Designing a minibinder against ribosome-binding factor A

The target is ribosome-binding factor A from Ureaplasma urealyticum serovar 10.

Target sequence: MANEVRVARLESLIKDVINNALANEINDKIAKLARVTAVRLSNDLSVAKIFLDAHKRESMPKVLENVNKVSGLLRSKLAAEWTSYKVPELRFVIDETIDYANHIDELFKKIKQQEN

Starting binder sequence: SPEREARIAELRRDLAVVKKPIIGTRRKIRELKRERAEARRNGDRRGAWQAQQELREARSLLAYILLVQALLRRQLARAQ

Folding the sequences together gives this model.
């Protein structure tokens, strides 16, 4: 089992490599809007879940779509710096903390309307 | 009664809605703590300051979500 220090170092490496590639090494204007906010590597190191946000929240579905189109290139950039046996599969997801306040605001309004 | 059962079901659905925001916001807080610690170790004062500001915002959001959860739990207790 990989220890927590090694996993954290690998997650940090993935975050740095993918952020740099998005900023400096790809041509897709929409994918370049993405920022990696977190990486979670599976216990067996086979899958990296990569959380994305962007300046404009409403852009996120299109941003995610375009990041997925360049995911092979991003994995290739990671492979160039990867030191373990197998490069993880990259799974890009929207960092939903952007939207949580809106969803909770709607529930709060519902509660207050029911009080009246 | 059917009316009471429908209200309890609605409240349980609303309580289920807050689960992911709680888990996700706690995850965000853990990641920001890691980023702040890493920035401090590397002498990256701007990075540490930025992580601290984001951490304060994430903790505020968590507190708000937990308040809404508590209000929903109170309503569920009344309905039962």
């Amino acid at each position: 089992m990989a220890n927590e220090v090694r996993v954290a170092r690998l997650e940090s490496l993935i975050k740095d490599v993918i952020n740099n590639a998005l900023a400096n090494e790809i041509n897709d204007k929409i994918a370049k809007l993405a920022r990696v906010t977190a990486v979670r590597l599976s216990n067996d190191l086979s899958v990296a879940k990569i959380f994305l946000d962007a300046h404009k929240r409403e852009s996120m579905p299109k941003v995610l779509e375009n990041v997925n189109k360049v995911s092979g290139l991003l994995r290739s950039k990671l492979a160039a710096e990867w030191t373990s046996y197998k490069v993880p599969e990259l799974r890009f997801v929207i960092d939903e903390t952007i939207d949580y306040a809106n969803h909770i605001d709607e529930l709060f309004k519902k509660i207050k309307q029911q009080e009246n | 009664s059917p009316e009471r059962e429908a209200r309890i079901a609605e409240l349980r659905r609303d309580l289920a809605v807050v689960k992911k925001p709680i888990i996700g916001t706690r995850r965000k807080i853990r990641e920001l703590k890691r980023e702040r610690a890493e920035a401090r170790r590397n002498g990256d004062r701007r990075g540490a300051w930025q992580a601290q500001q984001e951490l304060r915002e994430a903790r505020s959001l968590l507190a708000y979500i937990l308040l809404v959860q508590a209000l929903l739990r109170r309503q569920l207790a009344r309905a039962q």

All structures and binding outcomes here are computational estimates, and none has been measured.

What happens when the binder's first helix receives P21Y and E31Y? The mutant scores above the starting design and becomes the template for further substitutions. Pro21 touched only the target's Tyr100, whereas Tyr21 also reaches His103 and Ile104 on the same helix and hydrogen-bonds to His103. Tyr31 gives up a salt bridge to the target's Lys15 but lies against Glu11, Ala38 and Val39, bonding to the Val39 backbone. Either ring may help by covering more surface.

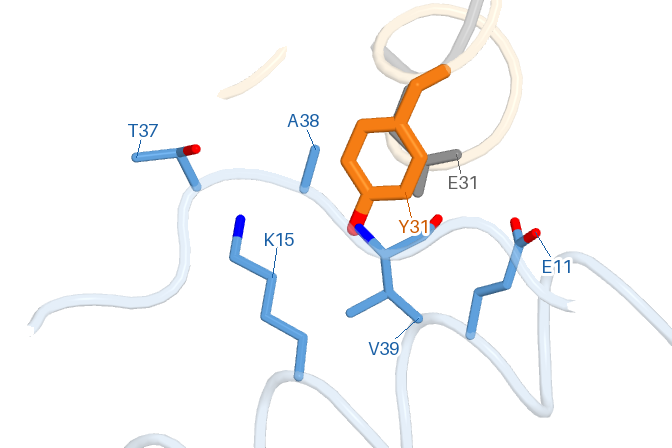
E31Y is shown near target Glu11, Lys15, Ala38 and Val39, with the old side chain gray (overlaid on the new pose), the new one orange and target residues blue. The close-ups each come from a single predicted structure, whose polar contacts are dashed; the discussion ignores those that don't recur across predictions.

Can charged residues take those places, through Y21K and Y31E? This mutant scores far below the template, and no reliable bound arrangement emerges. Since Glu31 was present at the start, suspicion falls on Lys21, whose charge may sit poorly against the target's Tyr100 and Ile104.

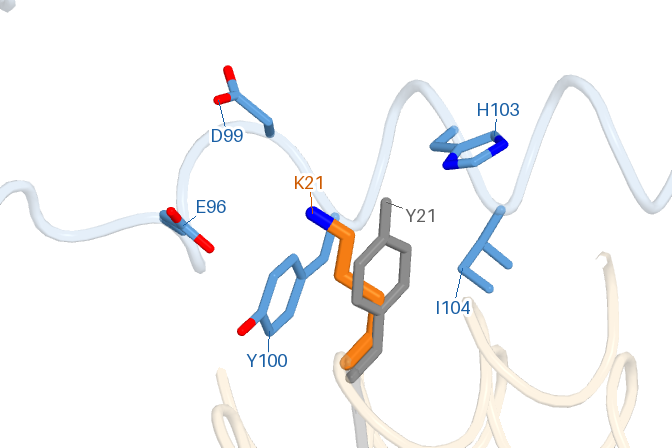
Y21K is overlaid on the template's pose beside target Tyr100, His103 and Ile104.

What do R34D, E35Q and E38H do farther along the first helix? Predicted binding is about unchanged, so the template stays. Salt bridges to the target's Glu11, Lys15 and Arg9 disappear, and the binder shifts, pairing its Lys28 with target Asp53. The new pairing may compensate, or the old bridges may contribute little.

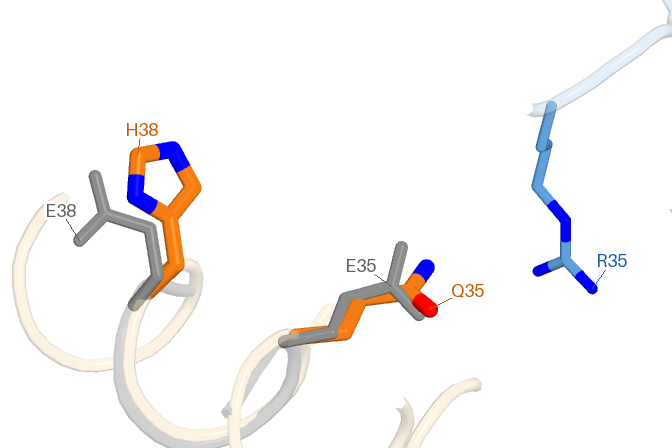
E35Q and E38H appear near target Arg35, with the old binder overlaid on the new pose.

How do G24Q and Y31L fare with L67G in the second helix? Together they are predicted to diminish binding. Gln24 rests against the target's Tyr100, but Leu31 loses the tyrosine's hold on the strand carrying Ala38 and Val39, and Gly67 gives up a glancing contact with target Phe108. Glycine also tends to destabilize helices, so several causes are plausible.

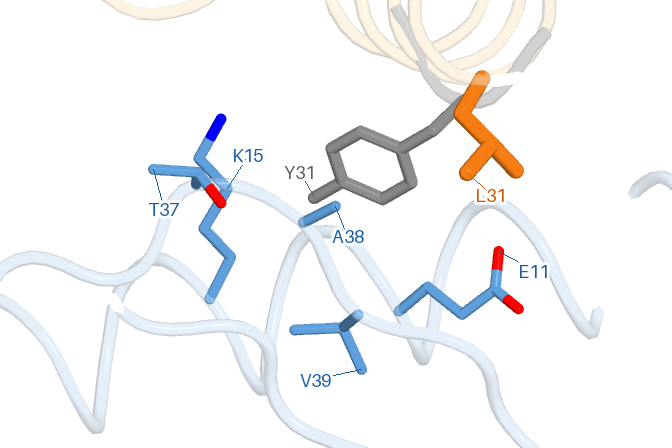
Y31L is shown with target Glu11, Ala38 and Val39.

What about R30Q, L61F and V68D? The mutant scores far below the template and cannot be placed on the target with confidence. Arg30 had no stable contact, Leu61 touched the target's Ala101, and Val68 sat against its Ile104 and Phe108. Burying aspartate beside those hydrophobic residues is the likeliest problem, though it is not tested alone.

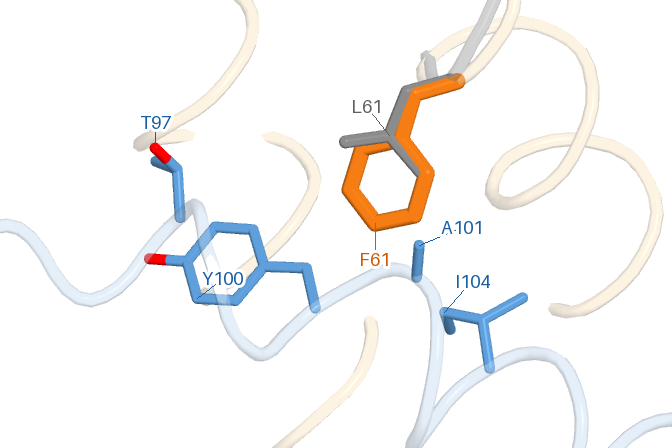
L61F is overlaid on the template's pose near target Thr97, Tyr100, Ala101 and Ile104.

Does pairing Y21I with R27F make a difference? The mutant scores about level with the template and is not kept. Ile21 still touches the target's Tyr100, His103 and Ile104, without the hydrogen bond. Phe27 stays against target Arg40 while removing a neighboring positive charge. Either the bond is dispensable here, or relief of that repulsion offsets its loss.

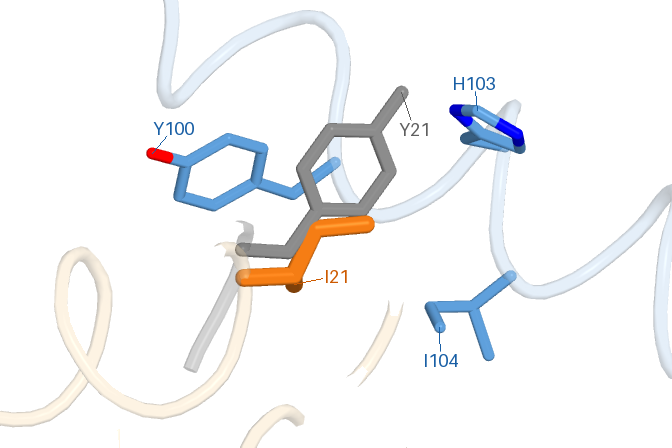
Y21I faces target Tyr100, His103 and Ile104.

What follows from Y21H, Y31E and S60A? The combination scores below the template. His21 preserves the tyrosine's contacts, including the hydrogen bond, and binder position 60 has no lasting contact either way. Glu31 retains only the target's Ala38, and binder Lys28 loses its bond to target Thr97, so these losses may account for the drop.

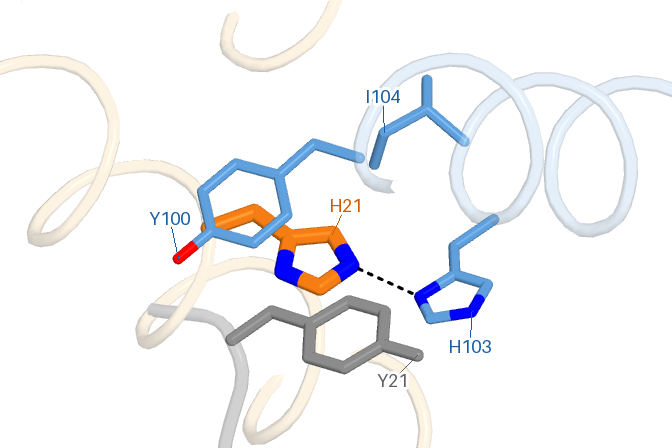
Y21H sits beside target Tyr100, His103 and Ile104.

How does the template respond to D14N and Y31A? Predicted binding holds roughly steady, and the template is retained. Asn14 still touches the target's Leu107 but cannot form the salt bridge to Lys110, while Ala31 has no stable contact. The contacts do not explain this tolerance, which cautions against calling Tyr31 essential.

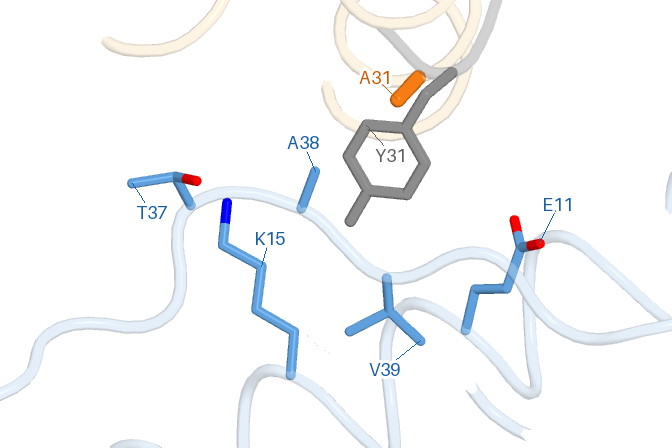
Y31A is shown opposite target Glu11, Ala38 and Val39.

What comes of enlarging side chains with G24V, Y31W and V68I? The set is predicted to diminish binding. Val24 settles against the target's Tyr100, Trp31 only grazes the region around Ala38, and Ile68 trades target Ile104 for Leu107 while keeping Phe108. A poorer fit at binder position 31 or 68 could be responsible.

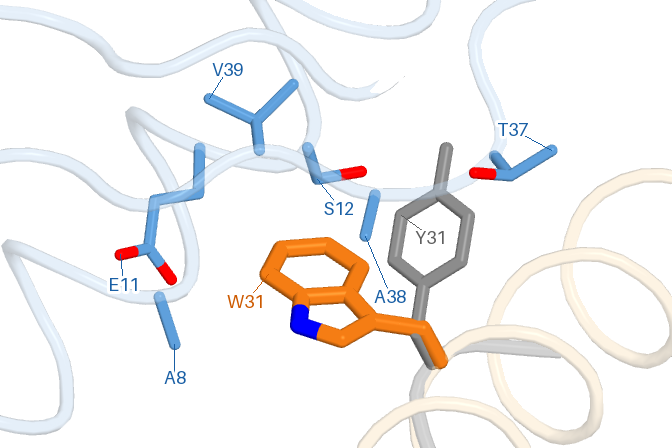
Y31W appears near target Glu11, Thr37, Ala38 and Val39, with the old binder overlaid on the new pose.

And if G24V comes with P2S and T25M instead? This mutant scores above the template and replaces it. Gly24 and Thr25 only brushed the target, whereas Val24 now meets its Tyr100 and Met25 covers both Thr97 and Tyr100. Binder position 2 makes no lasting contact, so fuller hydrophobic packing at 24 and 25 probably supplies the gain.

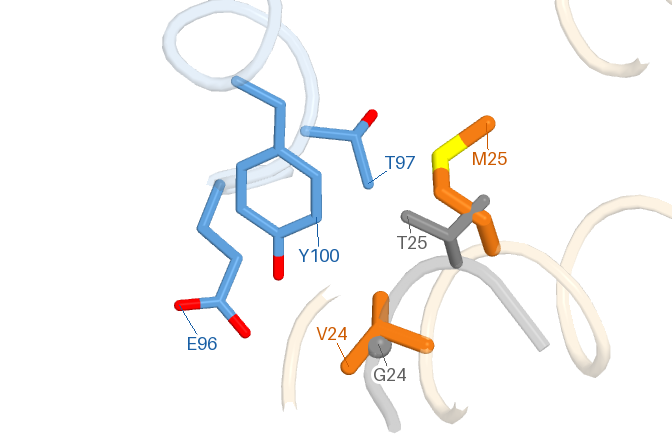
G24V and T25M are shown with target Glu96, Thr97 and Tyr100.

What do R40A and I65F do to this template? They are predicted to diminish binding. Ile65 touched the target's Ile104, and Phe65 adds Tyr100 and Ala101. However, binder Met25 and Leu61 lose those same added partners, and binder Lys20 loses its salt bridge to target Glu96. The ring may displace its neighbors, although R40A could matter indirectly despite having no stable contact.

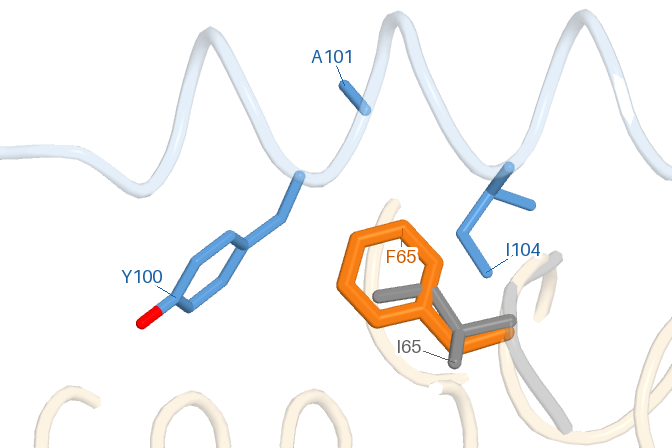
I65F lies beside target Tyr100, Ala101 and Ile104.

Where do V17T, Y21F and Y31M leave the design? It scores below the template. Thr17 skims the target's His103 just as valine did. Phe21 keeps the ring contacts but lacks the hydroxyl that bonded to His103, and Met31 holds target Ala38 without Val39. Either loss might contribute.

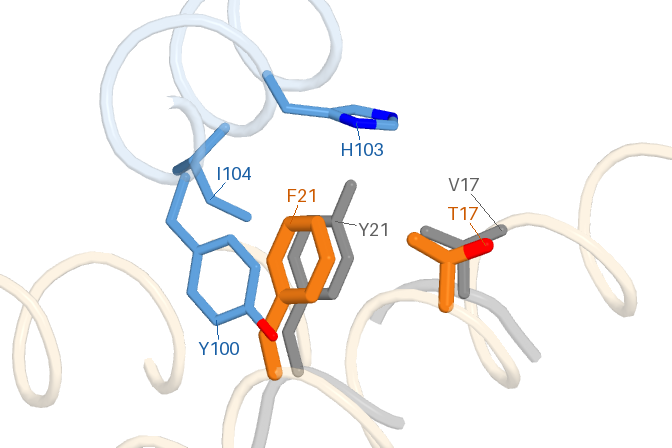
Y21F and V17T appear with target Tyr100, His103 and Ile104.

What if I65F is combined with V17H and Y64F? The trio is predicted to boost binding, and the mutant becomes the template. His17 makes fuller contact with the target's His103. Phe64 stays against target Ile104, Asp105 and Phe108 but sheds the hydrogen bond to Asp105. Phe65 brings the same contact changes as it did alongside R40A, suggesting that the accompanying substitutions decide the outcome.

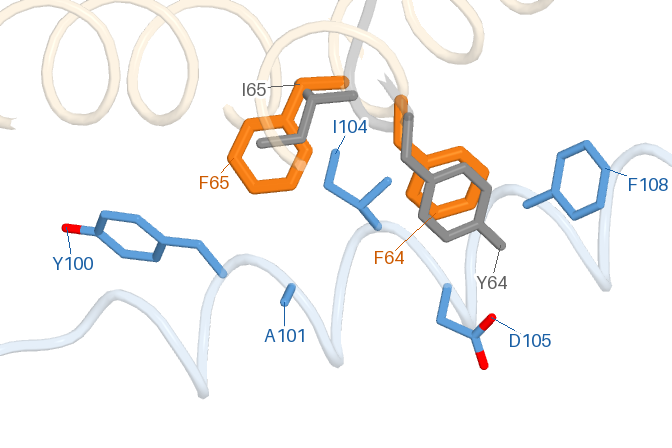
Y64F and I65F face target Tyr100, Ala101, Ile104, Asp105 and Phe108.

How do Y21L, E35Q and V68L compare? The mutant scores far below the template, with no dependable model of the complex. It removes the groups that bonded to the target's His103 and Lys15 and enlarges the side chain facing Ile104 and Phe108. Ile21 and Gln35 were tolerated in other combinations, so leucine's shape at 21 or 68 may be at fault.

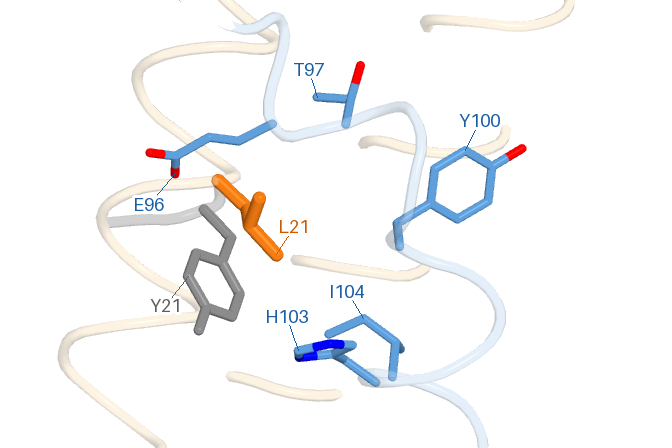
Y21L is shown near target Tyr100, His103 and Ile104.

What is the effect of Y21W with L67M? The pair is predicted to diminish binding sharply, leaving the binder's placement uncertain. Leu67 only grazed the target's Phe108, whereas Tyr21 nestled among Tyr100, His103 and Ile104. Tryptophan may be too bulky for that site.

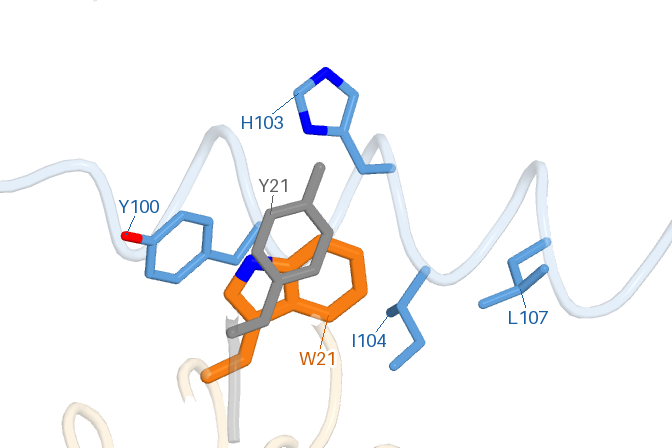
W21, introduced by Y21W, appears beside target Tyr100, His103, Ile104 and Leu107.

What happens when Y31E, F64Y and F65I restore starting residues? The result scores far below the template. Tyr64 regains its bond to the target's Asp105, but Ile65 lets go of Tyr100 and Ala101, and Glu31 scarcely reaches the target strand. Binder Arg34 also loses its salt bridge to target Glu11. Loosening both patches together plausibly explains the large drop.

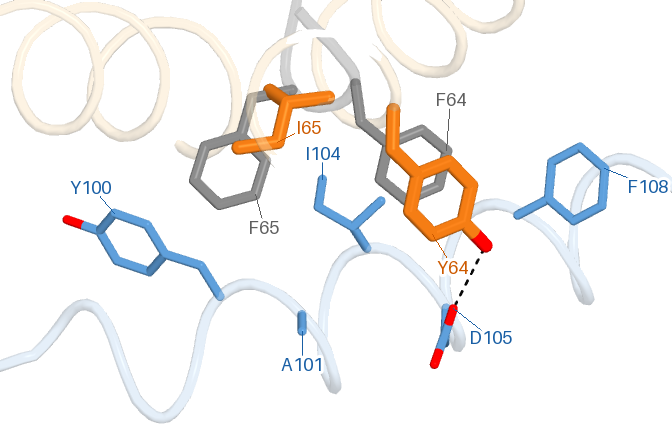
F64Y and F65I are shown with target Tyr100, Ala101, Ile104, Asp105 and Phe108.

How does the first helix take K20E, Y21F and M25T? A steep fall in binding is predicted, and no trustworthy pose emerges. The substitutions reverse a charge near the target's Tyr100, remove the hydroxyl that bonded to His103 and shorten the side chain that covered Thr97. Their effects on this one target helix may add up.

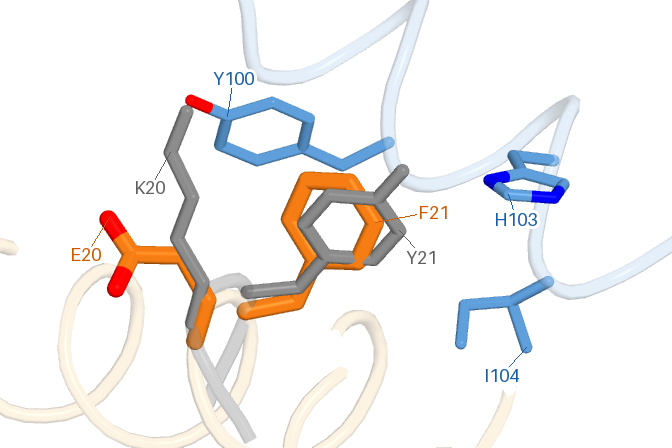
Y21F and K20E are overlaid on the template's pose near target Tyr100, His103 and Ile104.

What do Y31V, E38A and L61W bring? This mutant scores far below the template. Trp61 reaches the target's Thr97, Ile98 and Ala101, where leucine made only light contact, but Val31 loses target Ala38 and Val39, and the binder's Ala38 no longer reaches target Arg9. Since losses at 31 and 38 were tolerated separately, their combination or the bulky tryptophan may be the cause.

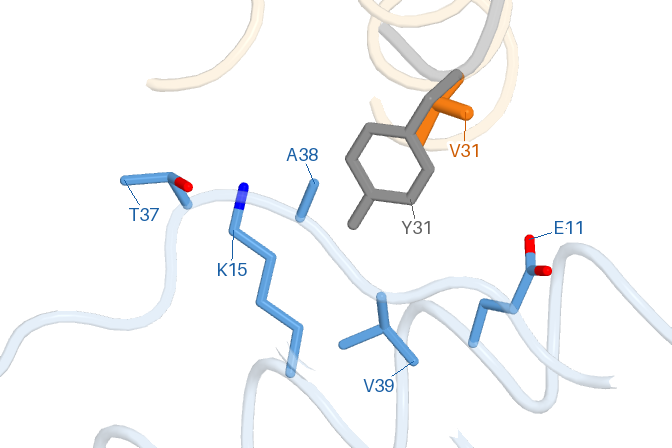
Y31V is shown opposite target Glu11, Lys15, Ala38 and Val39.

The best design overall carries V17H, P21Y, G24V, T25M, E31Y, Y64F and I65F, and it scores far above the start, with a confidently predicted interface.

Final binder sequence: SSEREARIAELRRDLAHVKKYIIVMRRKIRYLKRERAEARRNGDRRGAWQAQQELREARSLLAFFLLVQALLRRQLARAQ

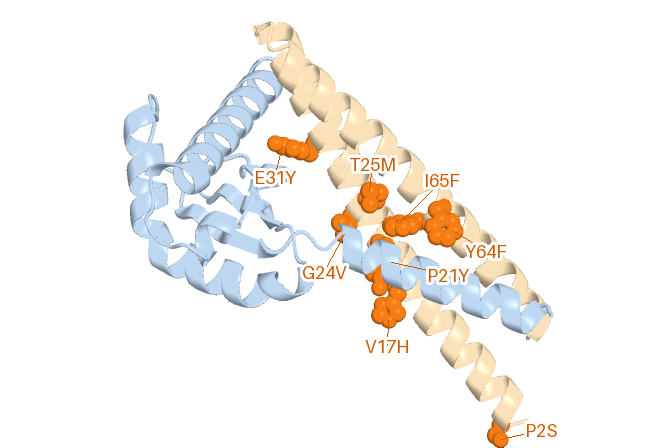
The final complex shows the target in pale blue and the binder in pale orange, with side chains that differ from the start as orange spheres.

The predictions favor a binder that covers the target's helical face from Thr97 to Ile111 with hydrophobic side chains of suitable size. On the binder's first helix, they favor Tyr21 against the target's Tyr100, His103 and Ile104, flanked by binder His17, Val24 and Met25. On the second, they favor Phe64, Phe65 and a compact Val68 around target Ile104 and Phe108, with binder Leu71 and Leu72 continuing to target Ile111. Binder Tyr31 adds a patch on the target's Ala38 and Val39, though alanine is tolerated in one combination, and the outlying salt bridges appear more negotiable.

The predictions argue against lysine, leucine, phenylalanine or tryptophan at binder position 21, glutamate at 31, and a charged or larger residue at 68. Because every mutant carries several substitutions, these preferences are best read as applying to combinations.